# Swaps at the interface of a nanobody with a bacterial DUF5615 protein

The starting design was a 124-residue nanobody (VHH) that set all three CDR loops against a bacterial DUF5615 domain-containing protein. All structures and binding effects described here were predicted by computation, not measured.

Target sequence: MSLQFLIDENLSNQYCIQLLRRSPQLVVHAIGQEGVPGYGAPDPEILRWCEDNDFVLVTEDRRSMPGHLEAHLAAGGHVPGILTLRPWASMGEVIEELLLLADVAVPDDLRDQLVFIPV

Starting nanobody: QWQLVESGGGLVQAGGSLRLSCTASGRISPLPAIGWYRQTAGNEREWVAYITFSGRTDYADSVKGRFTISRDNAKNTVYLQMNSLKPEDTAVYYCAAEWLGRFEPGSPDDVVSWGQGTPVTVSS

Folding the sequences together gives this model.
Amino acid sequence: MSLQFLIDENLSNQYCIQLLRRSPQLVVHAIGQEGVPGYGAPDPEILRWCEDNDFVLVTEDRRSMPGHLEAHLAAGGHVPGILTLRPWASMGEVIEELLLLADVAVPDDLRDQLVFIPV
Amino acid sequence: QWQLVESGGGLVQAGGSLRLSCTASGRISPLPAIGWYRQTAGNEREWVAYITFSGRTDYADSVKGRFTISRDNAKNTVYLQMNSLKPEDTAVYYCAAEWLGRFEPGSPDDVVSWGQGTPVTVSS
Repeated sequence: MSLQFLIDENLSNQYCIQLLRRSPQLVVHAIGQEGVPGYGAPDPEILRWCEDNDFVLVTEDRRSMPGHLEAHLAAGGHVPGILTLRPWASMGEVIEELLLLADVAVPDDLRDQLVFIPV
Repeated sequence: QWQLVESGGGLVQAGGSLRLSCTASGRISPLPAIGWYRQTAGNEREWVAYITFSGRTDYADSVKGRFTISRDNAKNTVYLQMNSLKPEDTAVYYCAAEWLGRFEPGSPDDVVSWGQGTPVTVSS
């Protein structure tokens, strides 16, 4: 099963566009699209949605997201994974990394993990 | 799950070279970096180098220019080529899988799997 990505609202709308251009079969959504959490949704709600729908979250929230993940796990929840952008990473580098992970990673690689990307 | 096994340690004269290998018993996840730490008696483990799945590397200042890390993903193996060895390089060398932090430098607290260690002695 290929990874599915949810793009956080604070990231450029070009992430979905460029990922789908490079890999049309990839399942990628952005916050605010129909059927996904709306703009401004609190992080705990986003994590529950990702768990229920099997999405890996892609975000710039390096500061508060670790605490939200910890709380989610402590409450008995799980996540398919959280990918947090490194401060120095360009959009191109992040897109290449996401395409690589979609190609070579398996769900257990990311389960319940918060990982800075590019790795 | 999978185990890291080091090899290649031993006794070598100062100025000499050794190549350490770290082989995993099975598939290595592409997410953690694989790297090397070293430890002398009575001290904490010191980060030496890491390499990511895509081949990005970094080195401790004390070994830059003398040590080279590489990986062969088909063999589940990471190598540490140690050249121009000094007596100060004497230590037990540990292979480690670790989650890199926001700024990437290795930390023992982020290691999720350790090897058993391979001793390296550099004589004068």

Numbering is sequential along each chain and follows no antibody scheme. In CDR1, Arg27 formed a salt bridge with target Asp109, while Pro30 and Leu31 covered a hydrophobic patch including target Leu101, Val104 and Leu110. In CDR2, Phe53 lay against target Leu100 and Val104. CDR3 ran from the target strand bearing Val115 and Phe116 to loop residues Arg62, Arg86, Pro87 and Trp88. This design was the first baseline, the running best on which each round of swaps was made.

## CDR3 and the target arginines

Round 1 put threonine in place of Ser29, lysine in place of both Arg56 and Arg102, and proline in place of Gly101. Predicted binding was greatly reduced, and no reliable pose emerged. The lysines conserved charge, but proline may have distorted a backbone that had hydrogen-bonded to target Arg86.

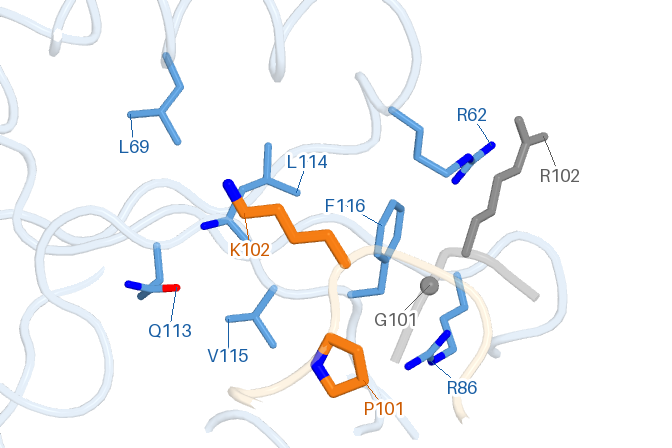
Lysine in place of Arg102 and proline in place of Gly101, overlaid on the earlier pose, with old side chains gray, new ones orange and target residues, including Arg62, Arg86 and Phe116, blue. Each close-up shows one of several predicted models, with close polar atoms joined by dashes; some don't hold up in repeat predictions, and the text doesn't count them.

In round 2, aspartate in place of Trp99 and serine in place of Gly101 were predicted to be harmful. The tryptophan had rested on target Gln113 and Val115, whereas aspartate found no lasting partner. Ser101 exchanged the bond to target Arg86 for contact with Val115 and a backbone bond to Phe116, apparently too little compensation.

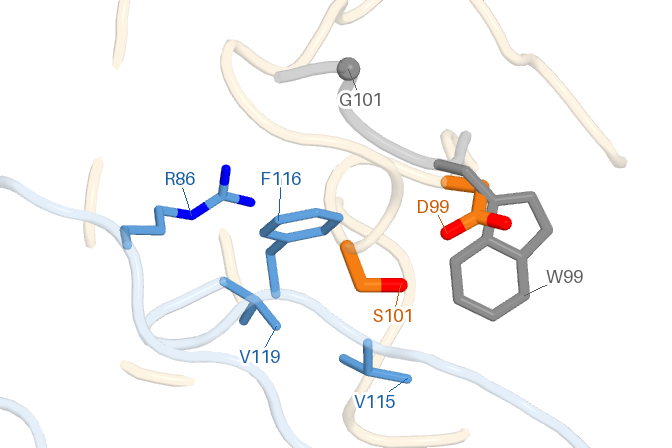
Serine in place of Gly101 and aspartate in place of Trp99 near target Val115 and Phe116, with the old binder overlaid on the new pose.

Round 3, with tyrosine in place of Arg27 and glycine in place of Arg102, was expected to reduce affinity sharply. The pose was uncertain, but tyrosine could not reproduce the salt bridge to target Asp109, and glycine had no side chain to cover target Pro87 and Phe116.

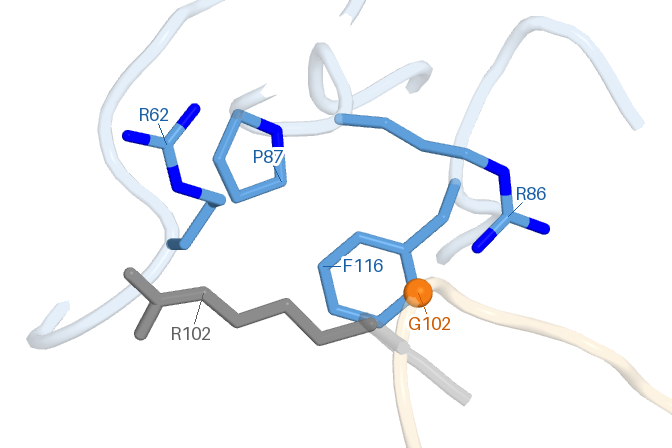
Glycine in place of Arg102, overlaid on the earlier pose near target Arg62, Pro87 and Phe116.

Round 4 combined asparagine in place of Pro30, valine in place of Phe53 and tyrosine in place of Arg102. The set was predicted to be very harmful and gave no dependable pose. Both Pro30 and Phe53 had touched target Val104, so a polar residue and a smaller one may have weakened that hydrophobic contact.

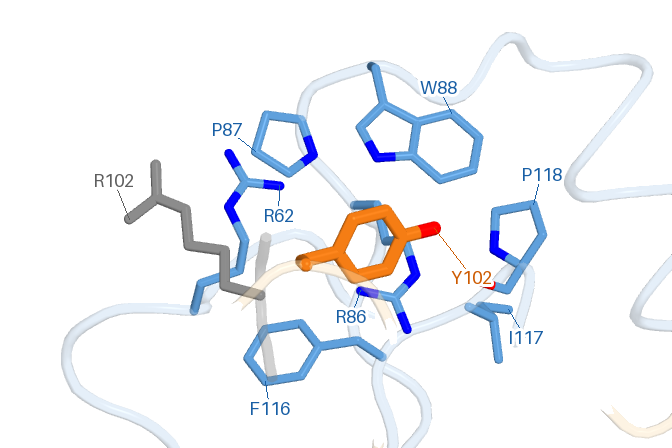
Tyrosine in place of Arg102, overlaid on the earlier pose near target Arg86, Pro87 and Phe116.

## The hydrophobic patch and adjoining strand

Round 5 introduced phenylalanine in place of Leu31, proline in place of binder Leu100 and serine in place of Gly101. Predicted binding was improved, and this became the baseline. Phe31 kept leucine's partners and added target Ala105. Where its predecessor had only grazed the target, Pro100 met Val115 and Val119 and formed a backbone hydrogen bond with Phe116. Ser101 lost the backbone bond to target Arg86 as binder Phe103 gained one. Fuller nonpolar packing plausibly helped, although no swap was isolated.

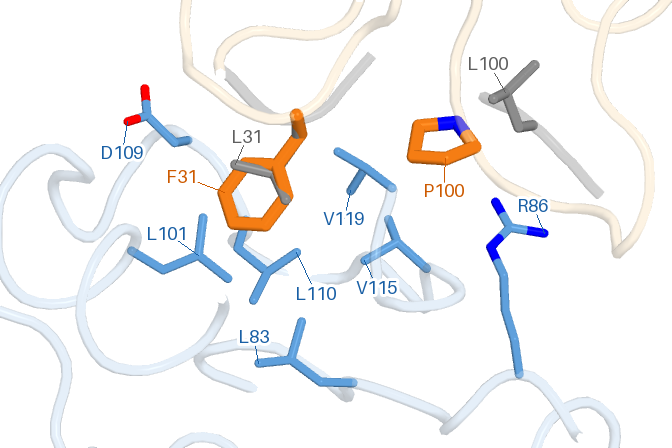
Phenylalanine in place of Leu31 and proline in place of binder Leu100, near target Leu101, Leu110, Val115 and Val119.

In round 6, arginine in place of Ser29, asparagine in place of Ser54 and threonine in place of Ser101 greatly reduced predicted binding. Ser29 had lain against target Asp109, while the other serines only brushed the surface. With no trustworthy new pose, these modest contacts did not explain the loss.

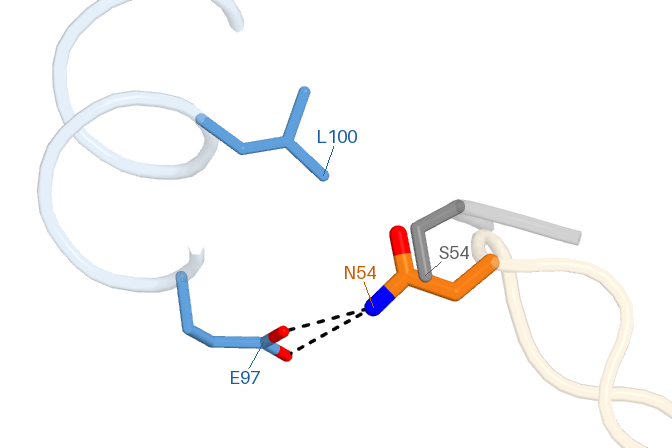
Asparagine in place of Ser54, near target Glu97 and Leu100.

Round 7 put arginine in place of Trp99 and isoleucine in place of Arg102, a pair expected to reduce affinity. Arg99 lost tryptophan's hydrogen bond to target Gln113 and its contact with Val115. Ile102 gained packing against target Arg62 and Phe116, but binder Phe103 lost those same partners, suggesting little net gain there.

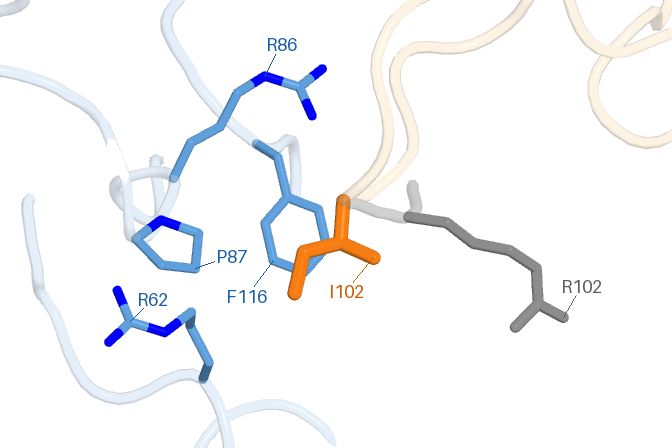
Isoleucine in place of Arg102, near target Arg62, Arg86, Pro87 and Phe116.

Round 8 tried serine in place of Arg27, alanine in place of Pro100 and tryptophan in place of Phe103. Predicted binding was much reduced, and the nanobody could not be placed reliably. Losing the charge facing target Asp109 or the ring against Val115 could have mattered, as could extra bulk beside target Pro87.

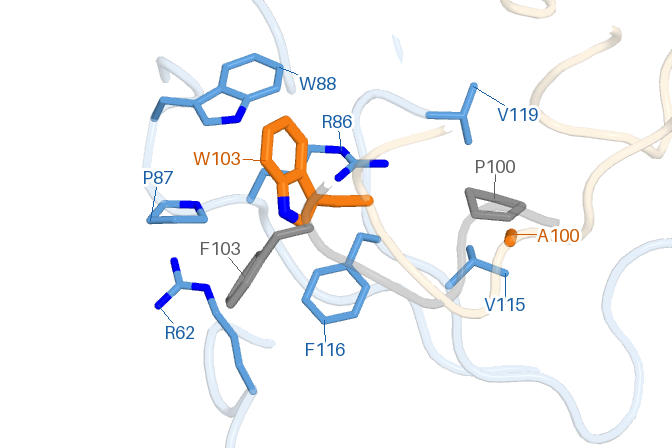
Tryptophan in place of Phe103 and alanine in place of Pro100, overlaid on the earlier pose near target Pro87, Val115 and Phe116.

## Charged contacts at target Asp109 and Arg62

For round 9, lysine in place of Arg27, glycine in place of Ser101 and glutamate in place of Arg102 were predicted to be strongly harmful. No clear pose resulted. Arg27 had engaged both Asp109 and the Val104 backbone of the target, a double role that lysine may fill poorly despite its matching charge.

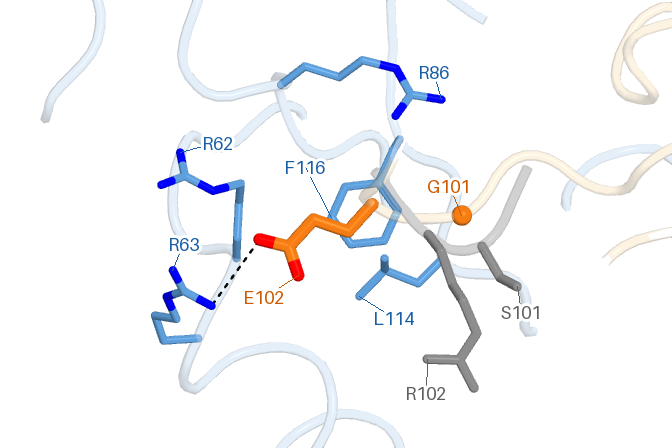
Glutamate in place of Arg102 and glycine in place of Ser101, near target Arg62, Arg86 and Phe116.

Round 10 brought methionine in place of Ile34 and glutamate in place of Phe103. The pair was expected to enhance affinity and was carried forward. Glu103 retained the backbone bond to target Arg86 and the contacts with Pro87 and Phe116, and it formed a salt bridge with target Arg62. Binder position 34 made no steady target contact before or after. Charge pairing was thus a plausible explanation, though an indirect effect of methionine could not be excluded.

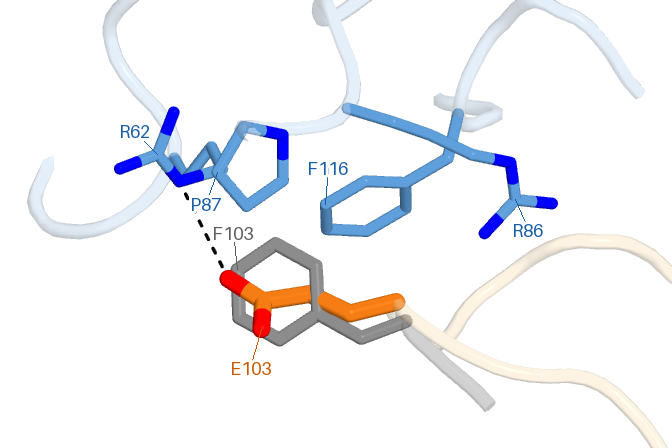
Glutamate in place of Phe103, near target Arg62, Arg86, Pro87 and Phe116.

With glutamine in place of Trp99 and isoleucine in place of Arg102, round 11 reduced predicted binding. Ile102 added contact with target Pro87 and Phe116, but Gln99 gave up target Val115 and scarcely reached Gln113. Binder Phe31 also lost target Ala105, and Pro100 its backbone bond to target Phe116.

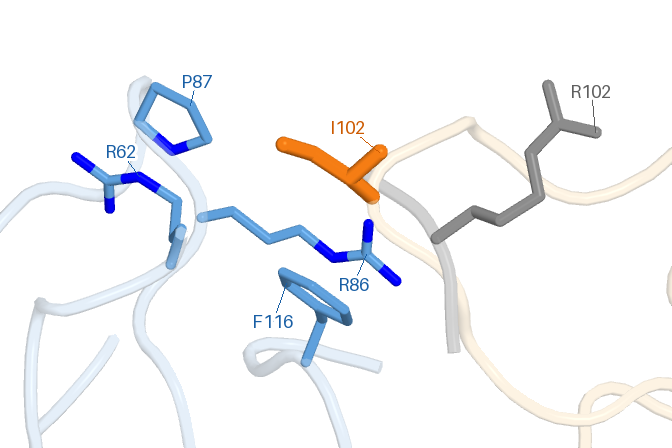
Isoleucine in place of Arg102, beside target Arg86, Pro87 and Phe116.

## The CDR1 and CDR3 surfaces together

Round 12 put leucine in place of Phe31, arginine in place of Trp99, isoleucine in place of Arg102 and phenylalanine in place of Glu103. This was predicted to be very harmful. The pose was unresolved, but less bulk in the hydrophobic patch and removal of the charge facing target Arg62 were possible causes.

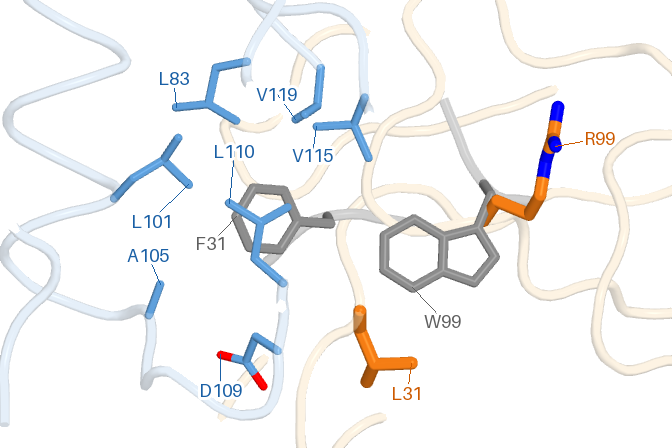
Leucine in place of Phe31 and arginine in place of Trp99, overlaid on the earlier pose near target Leu101, Leu110 and Val115.

Round 13 combined valine in place of Pro30, asparagine in place of Trp99, leucine in place of Pro100 and alanine in place of Ser101. Expected affinity fell steeply, with no credible pose. Pro30 had touched target Leu101, Val104 and Ala105, and Pro100 had lain along the target strand. Removing both rings may have loosened two loops at once.

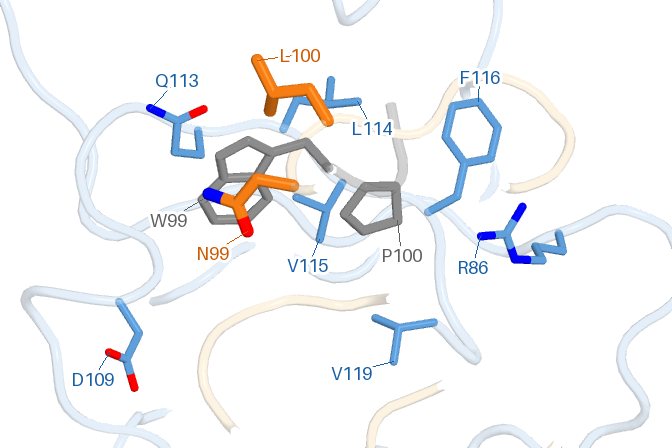
Leucine in place of Pro100 and asparagine in place of Trp99, overlaid on the earlier pose near target Gln113, Val115 and Phe116.

In round 14, the swaps were glycine in place of Ser101, leucine in place of Arg102, phenylalanine in place of Glu103 and proline in place of Glu104. Predicted binding was severely reduced, leaving the pose in doubt. The new side chains could supply neither Glu103's salt bridge to target Arg62 nor a polar substitute for Glu104, which had hydrogen-bonded to target Trp88. Four consecutive swaps may also have reshaped the loop.

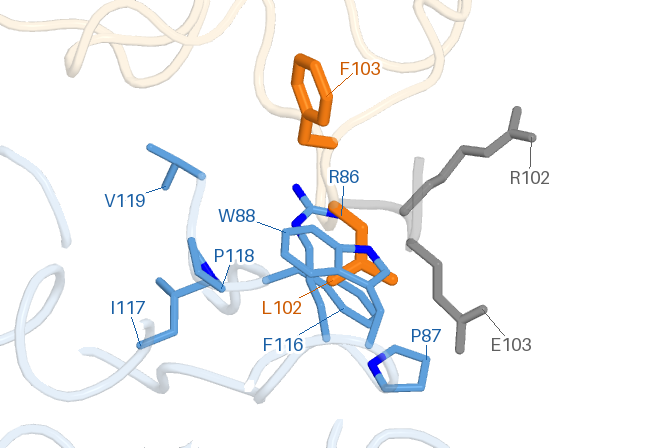
Phenylalanine in place of Glu103 and leucine in place of Arg102, overlaid on the earlier pose near target Arg86, Pro87 and Trp88.

Round 15 tested tryptophan in place of Arg27, leucine in place of Phe31, tyrosine in place of Phe53 and isoleucine in place of Ser101. Together they were expected to reduce affinity greatly. No firm pose was obtained, but the swaps removed the salt bridge to target Asp109 and altered two rings that had covered hydrophobic surface.

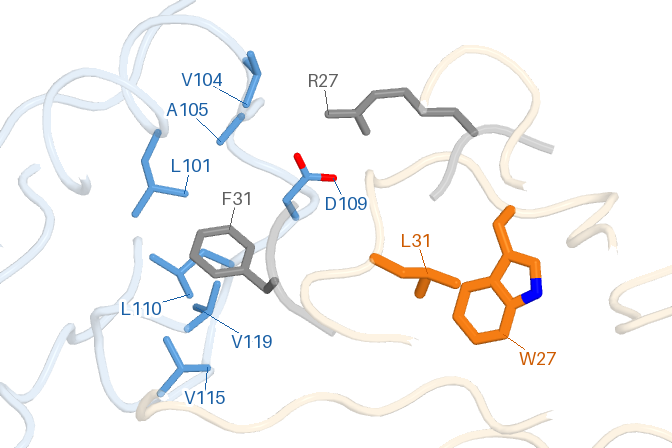
Leucine in place of Phe31 and tryptophan in place of Arg27, overlaid on the earlier pose near target Val104, Asp109 and Leu110.

Round 16 put tyrosine in place of Pro32, glutamine in place of Trp99, isoleucine in place of Arg102 and glycine in place of Glu104. The set was predicted to be helpful and became the baseline. Gln99 hydrogen-bonded to target Gln113, Ile102 lay against target Arg62, Pro87 and Phe116, and Phe31 reached target Leu83. Pro100, however, lost target Val115 and its bond to Phe116.

Since Gln99 and Ile102 alone had reduced predicted binding in round 11, the difference lay with Tyr32, Gly104 or both. Each only skimmed the target, and Gly104 forfeited the bond to target Trp88, so an effect on loop shape seemed likelier than direct contact.

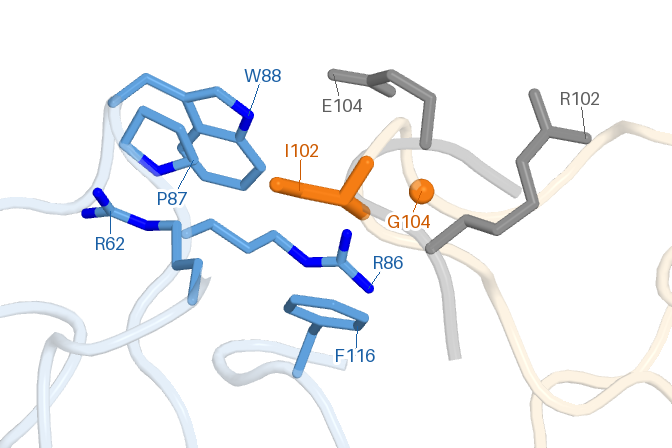
Isoleucine in place of Arg102 and glycine in place of Glu104, near target Arg62, Arg86, Trp88 and Phe116.

## The whole interface

The round 16 design was the best overall, with predicted binding far improved over the start and a confidently modelled interface. It carried Phe31, Tyr32, Met34, Gln99, Pro100, Ser101, Ile102, Glu103 and Gly104.

Final nanobody: QWQLVESGGGLVQAGGSLRLSCTASGRISPFYAMGWYRQTAGNEREWVAYITFSGRTDYADSVKGRFTISRDNAKNTVYLQMNSLKPEDTAVYYCAAEQPSIEGPGSPDDVVSWGQGTPVTVSS

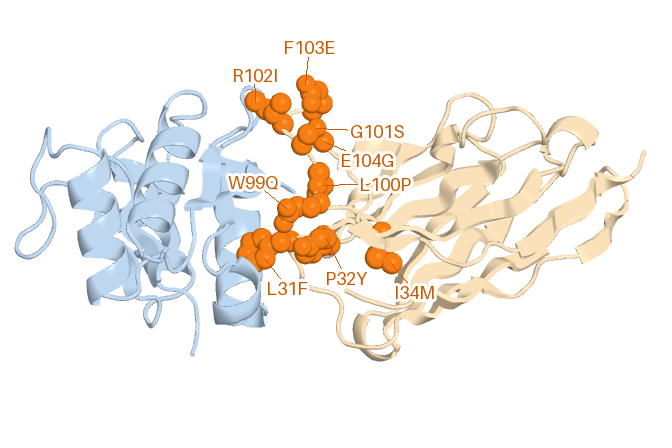
The whole final complex, with the target pale blue, the binder pale orange and side chains that differ from the start as orange spheres.

The predictions favored a nonpolar binder surface, with Pro30, Phe31 and Phe53 over the target's helical patch and Pro100 against target Val119. Polar anchors flanked it: Arg27 paired with target Asp109, Arg56 bonded to the target Val119 backbone, and the binder backbone at 101 and 102 bonded to target Arg86. Neutral, polar Gln99 and hydrophobic Ile102 were favored only in the company of Tyr32 and Gly104. Acidic Glu103 was favored alongside Met34, although its salt bridge was not among the final design's main contacts.

The predictions disfavored every variant that placed a charge at binder position 99 or replaced Arg27, Pro30, Phe31, Phe53 or Pro100. Those swaps always came with others, so each is a change to treat cautiously, not an isolated cause of the predicted loss.